# Substitutions in a nanobody against a RelE/ParE family toxin

An arginine on a target helix stood out at this site, offering both a charged tip for pairing and a long aliphatic stem for packing. The target was a type II toxin-antitoxin system RelE/ParE family toxin from a Planctomycetota bacterium, and the binder was a 121-residue nanobody.

Target: MYKVGVAQQAEKFIRKQDKRVQRQIINKIRGLSENPRPQVCKKLQGYKELYRIPSGNYRIVYTIAEKKLLVFVVRTAHRKDIYKRLDR

Starting nanobody: QVQLVETGGGLVQPGGSLRLSCAASGFLFDFRGMGWARQVPGKGLEWVSYIDTVGTTYYQDSVKGRFTISRDNAKSTVYLQMNSLKPEDTAVYYCATGSPENPEPGGFVSWGQGTQVTVSS

Folding the sequences together gives this model.
Amino acid sequence: MYKVGVAQQAEKFIRKQDKRVQRQIINKIRGLSENPRPQVCKKLQGYKELYRIPSGNYRIVYTIAEKKLLVFVVRTAHRKDIYKRLDR
Amino acid sequence: QVQLVETGGGLVQPGGSLRLSCAASGFLFDFRGMGWARQVPGKGLEWVSYIDTVGTTYYQDSVKGRFTISRDNAKSTVYLQMNSLKPEDTAVYYCATGSPENPEPGGFVSWGQGTQVTVSS
């Protein structure tokens, strides 16, 4: 089982959503503990070990540290906003 | 803003029990390890118990078998059930949480105000 961490900015974004959306996103992130590469995940090109999954109209971007069995959510945003500031 | 509020402390006789509660807000509770530490009079702060994000529990040797940590993610609350209390358990008990990047017990970065537990005849 992987442990799951969430970056402060992603946490702040999630907490701003209404409770139903928060639970939806939280449940998707918790699922990464058992399967960090679900069928719907995409590996983002140009980045080492950076992945994305959908949660409704939102996207969750995370890393996987296999040696530590750690998933770390680096960003969560609406699908229209998810690529802002990733392409730096 | 991380906020941790402890309740449930008080005066109890040796051999008695108390249940401490810690209501958490200002962060995603599900994805943070939670724990308890205590300040014993005349001594430094010492860790007591820790529960990680997948429910694995850890205890200081002096409390194993007597104390039980648990969490309720739906209520954003962590608990410490303290049984078979001894006078040496007298302390201010603090709820605490670690950083998301450090999963190890004892890496607490945010703290509550504390609740007094007094075990005395």

Every structure and every effect on binding described here was computed, and none was measured. Nanobody numbering is sequential and follows no antibody scheme.

In the starting model, the binder's CDR1 loop placed F31 among target V4, V6, I26, I29 and R30, the arginine in question. Binder L28 lay against target E11, I14 and R15, and binder E101 against target F72. Salt bridges joined binder D30, R32 and D52 to target R30, E11 and K3, respectively.

## V54→W

V54→W, in CDR2, was predicted to bind worse than the starting design. The valine had only grazed target Y2 and S33, and with tryptophan the nanobody could not be placed reliably. The indole may have been too bulky for this edge of the site.

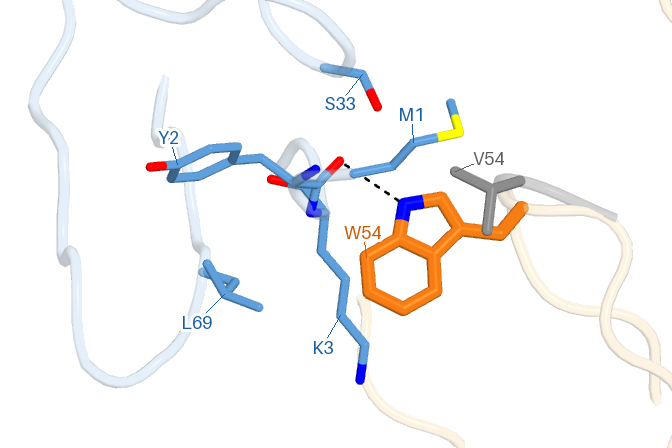
V54→W near target M1, Y2, K3 and S33, with the old side chain gray, the new one orange and target residues blue. Each close-up shows one of several predicted models, with close polar atoms joined by dashes; a bond that most other predictions lack is treated as absent in the text.

## V54→Y

The calculation also disfavored V54→Y. Valine's faint contact with target Y2 and S33 again gave way to an uncertain complex, suggesting that even an aromatic ring with a polar hydroxyl fitted poorly. The starting design remained the running best.

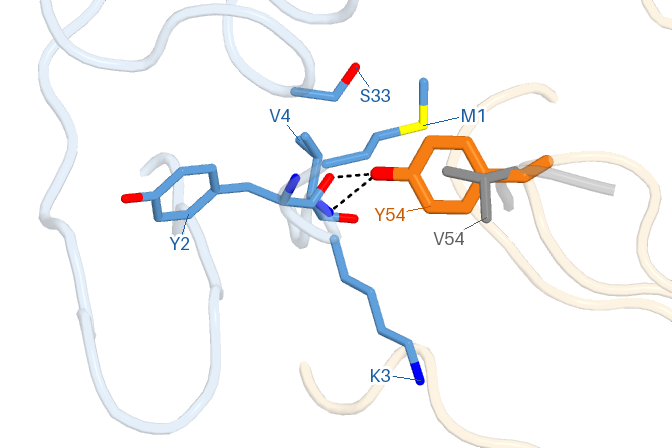
V54→Y near target Y2, K3, V4 and S33.

## R32→N

R32→N, in CDR1, was predicted to be helpful, and this mutant became the running best. Arginine's salt bridge to target E11 disappeared, and asparagine found no lasting partner. Binder L28 also lost its packing against target I14 and R15, and binder D52 its salt bridge to target K3, while binder P100 gained contact with target G5. The smaller residue may have let the loops settle differently, but the contacts alone did not explain the gain.

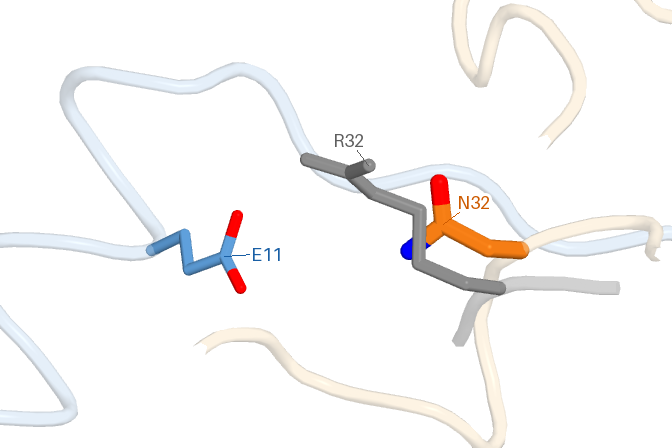
R32→N beside target E11.

## T53→N

The CDR2 substitution T53→N was strongly disfavored by the calculation. Threonine had hydrogen-bonded to the backbone of target V4, in a strand, whereas the mutant had no dependable binding geometry. Asparagine can form hydrogen bonds too, but its polar atoms sit farther out and may have missed that backbone.

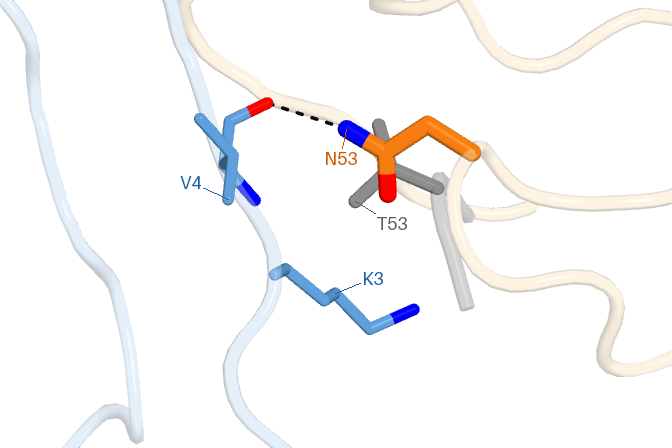
T53→N beside target K3 and V4.

## E101→L

In CDR3, E101→L was predicted to be very damaging. Glutamate had rested against the ring of target F72. Leucine might seem a natural partner for phenylalanine, yet the complex became uncertain, so hydrophobicity alone apparently could not replace glutamate's shape or charge.

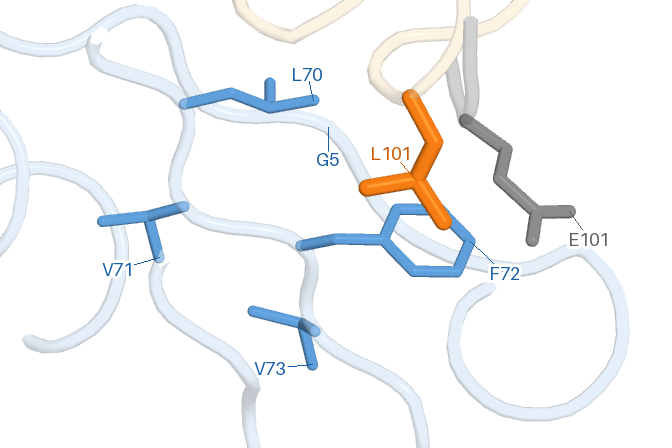
E101→L laid onto the earlier design's pose, near target G5, L70 and F72.

## N102→S

The neighboring CDR3 mutant, N102→S, was predicted to bind far worse. Asparagine had made only glancing contact with target K68, and serine yielded no trustworthy arrangement. A shorter reach toward the lysine may have mattered, though so light a contact did not explain the size of the drop.

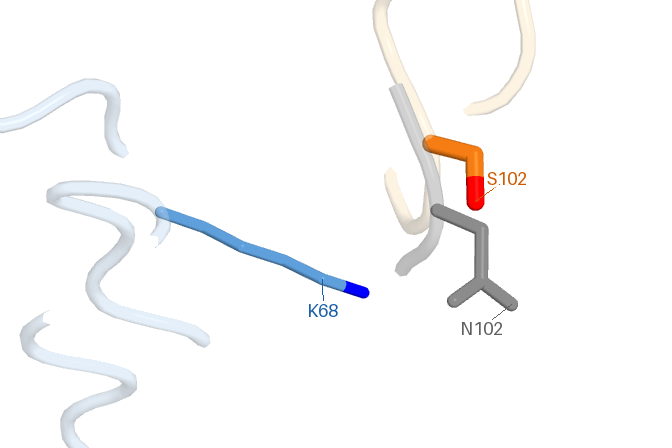
N102→S beside target K68.

## E101→D

E101→D was predicted to be very harmful. Aspartate kept the charge of the glutamate that had leaned on target F72, but the nanobody's placement became unreliable. Taken with the leucine mutant, this suggested a need for both glutamate's length and its polar end.

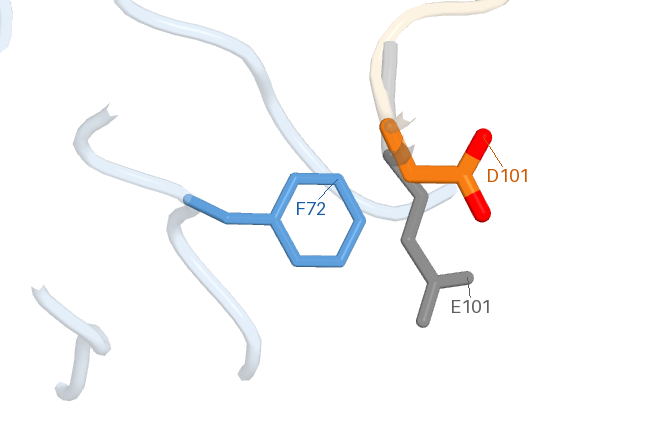
E101→D beside target F72.

## T53→I

The calculation heavily disfavored T53→I. Isoleucine retained threonine's branched shape but lacked the hydroxyl for bonding to the target V4 backbone, and no convincing complex emerged. Both substitutions at this position pointed to the value of a small, precisely placed hydrogen-bonding group.

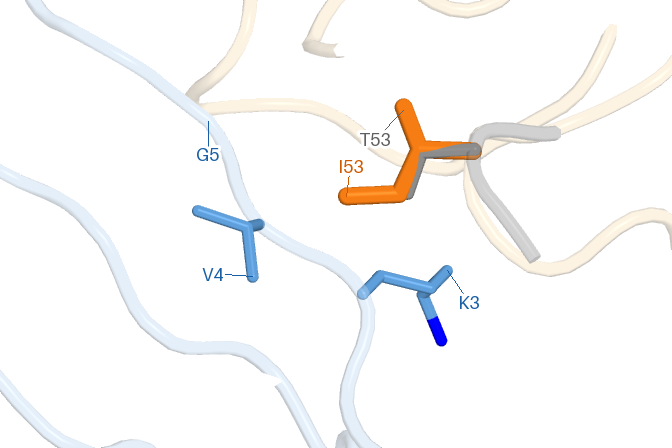
T53→I superimposed on the earlier design's pose, with target K3, V4 and G5.

## D30→E

D30→E, in CDR1, was predicted to bind far better, and it joined R32→N in the running best. Both aspartate and glutamate formed a salt bridge with target R30, so the gain involved no new partner. The extra methylene plausibly let the carboxylate meet the helix-borne arginine at a better angle or with less strain on the loop.

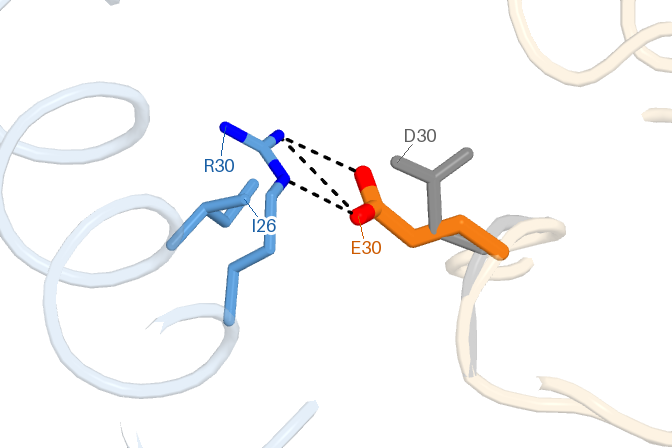
D30→E near target I26 and R30.

## F31→I

Next door in CDR1, F31→I was predicted to be severely damaging. Phenylalanine had spanned target V4 and V6 on a strand and I26, I29 and R30 on a helix. With isoleucine the binding mode was unresolved, probably because a smaller, branched side chain could not fill this largely hydrophobic pocket as the flat ring had.

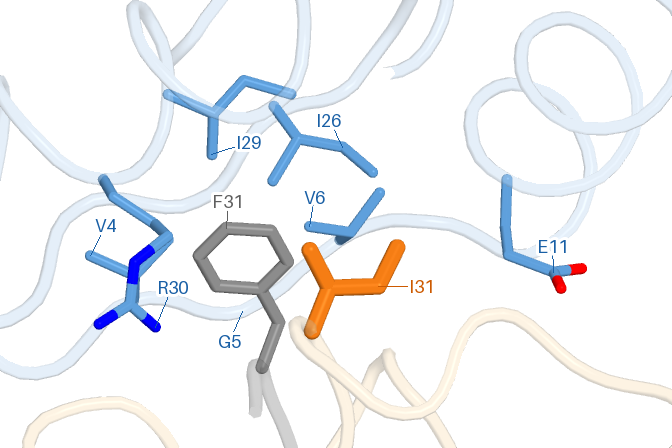
F31→I among target V4, V6, I26, I29 and R30.

## D52→R

Much worse binding was predicted for the CDR2 charge reversal D52→R. Aspartate had still lain against target K3, even without its original salt bridge, while the mutant could not be positioned with confidence. Repulsion from the lysine and added bulk were both plausible causes.

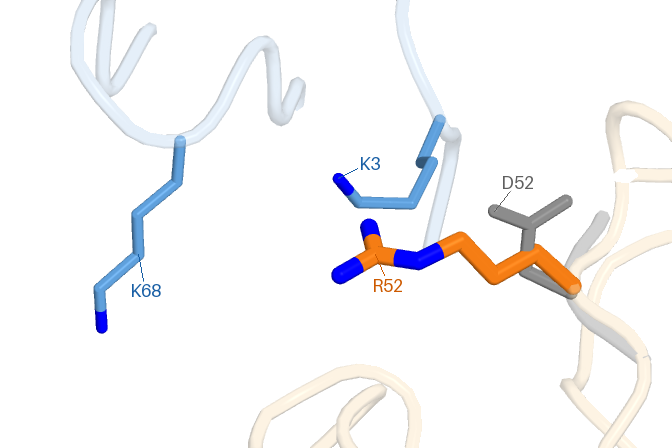
D52→R laid onto the earlier design's pose, near target K3 and K68.

## P100→W

P100→W, in CDR3, was sharply disfavored by the calculation. Proline had nestled against target G5, where the absence of a side chain allows a close approach. Tryptophan left the complex in doubt, perhaps by crowding the strand or by removing proline's restraint on the loop.

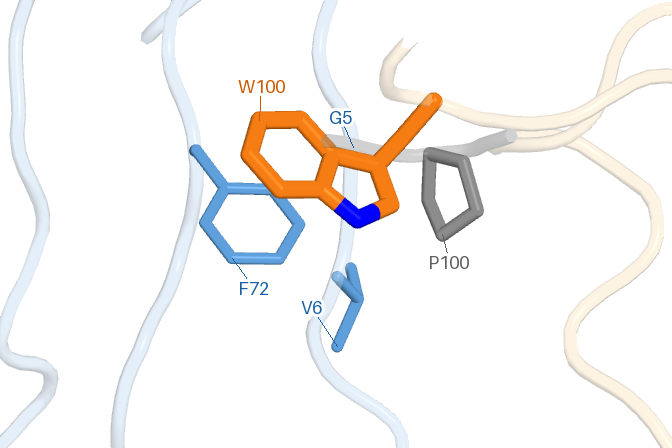
P100→W near target G5, V6 and F72.

## F31→T

The F31→T mutant was predicted to bind far worse. No reliable fit replaced the ring's contacts with target V4, V6, I26, I29 and R30. Threonine is smaller and more polar than isoleucine, so this supported the inference that the pocket called for a large nonpolar group.

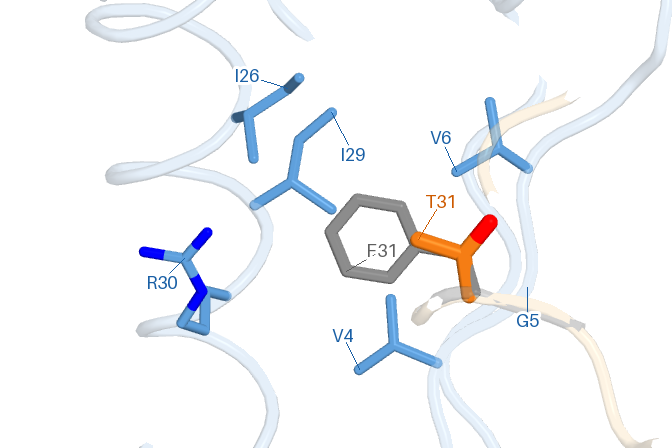
F31→T superimposed on the earlier design's pose, among target V4, V6, I26, I29 and R30.

## E30→Q

E30→Q was predicted to be highly damaging. Glutamine kept the length of the glutamate that had paired with target R30 but dropped its charge, and the modelled complex became uncertain. Alongside D30→E, this implied that reach and negative charge both counted.

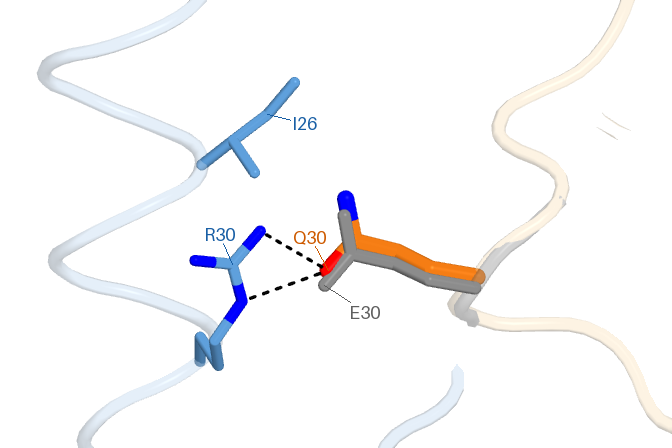
E30→Q near target I26 and R30.

## V54→Y with N32 and E30

Made on the current running best, V54→Y was strongly disfavored by the calculation. Valine by now sat against target K3, and tyrosine again gave no dependable placement. The closer contact may have left even less room for a ring than in the starting design.

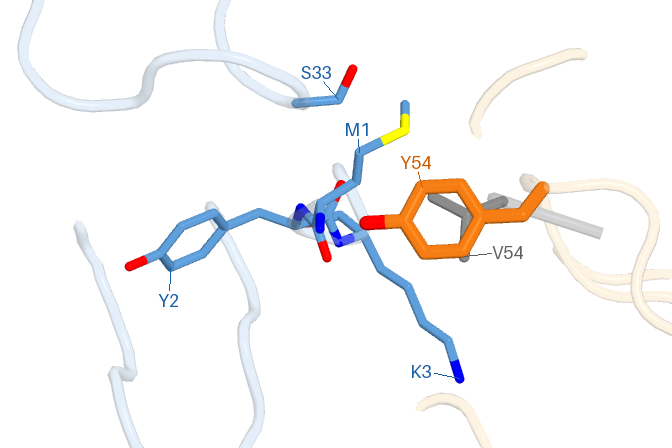
V54→Y near target M1, Y2, K3 and S33.

## V109→S

V109→S, in CDR3, was predicted to be harmful and was not kept. Neither side chain touched the target consistently, so the contacts offered no explanation. Valine may have helped support the loop from within the nanobody.

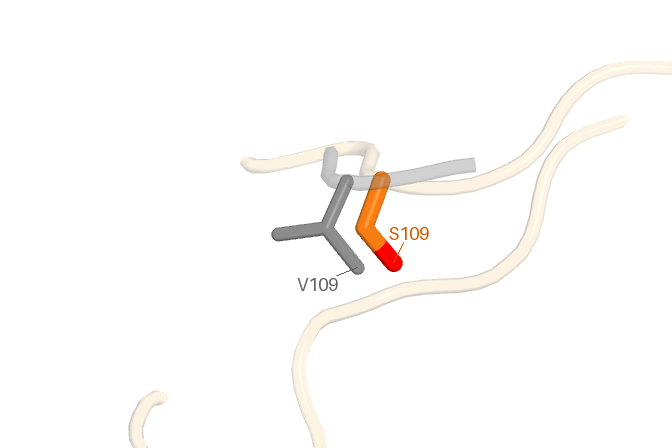
V109→S, with no target residue close enough to be drawn.

## The resulting design

The overall best carried R32→N and D30→E. It was predicted to bind far better than the starting nanobody, and its interface was modelled with confidence.

Final nanobody: QVQLVETGGGLVQPGGSLRLSCAASGFLFEFNGMGWARQVPGKGLEWVSYIDTVGTTYYQDSVKGRFTISRDNAKSTVYLQMNSLKPEDTAVYYCATGSPENPEPGGFVSWGQGTQVTVSS

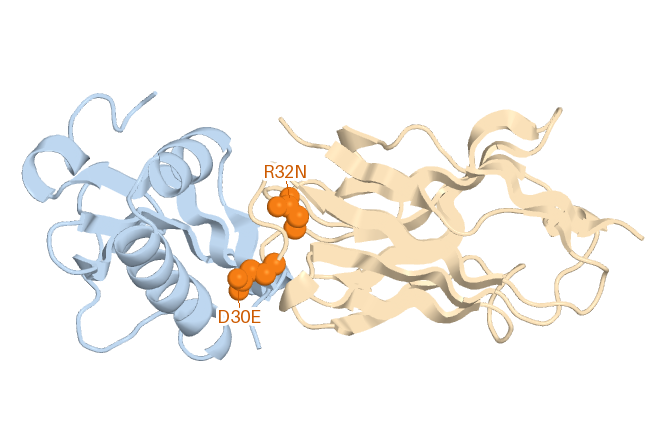
The whole final complex, with the target pale blue, the binder pale orange and the substituted side chains N32 and E30 as orange spheres.

## What the target wants from a binder

In CDR1, the predictions favored a large aromatic group, F31, between the target's strand and helix, beside a long acidic residue, E30, paired with target R30. Binder L28, never varied, added packing and a backbone hydrogen bond with target E11. At binder position 32, asparagine was preferred to a salt-bridging arginine.

In CDR2, they favored compact side chains: the T53 hydroxyl at the target V4 backbone, with acidic D52 and small, nonpolar V54 against target K3. In CDR3, they favored P100 against target G5, full-length E101 against target F72, and the amide-bearing N102, which hydrogen-bonded to target K68 in the final model. Binder P103, also never varied, lay against target K3 and L70.

The calculations argued against bulky aromatics at binder positions 54 and 100, arginine at 52, smaller residues at 31 and a neutral amide at 30. They also disfavored asparagine or isoleucine at 53, leucine or aspartate at 101, and serine at 102 or 109.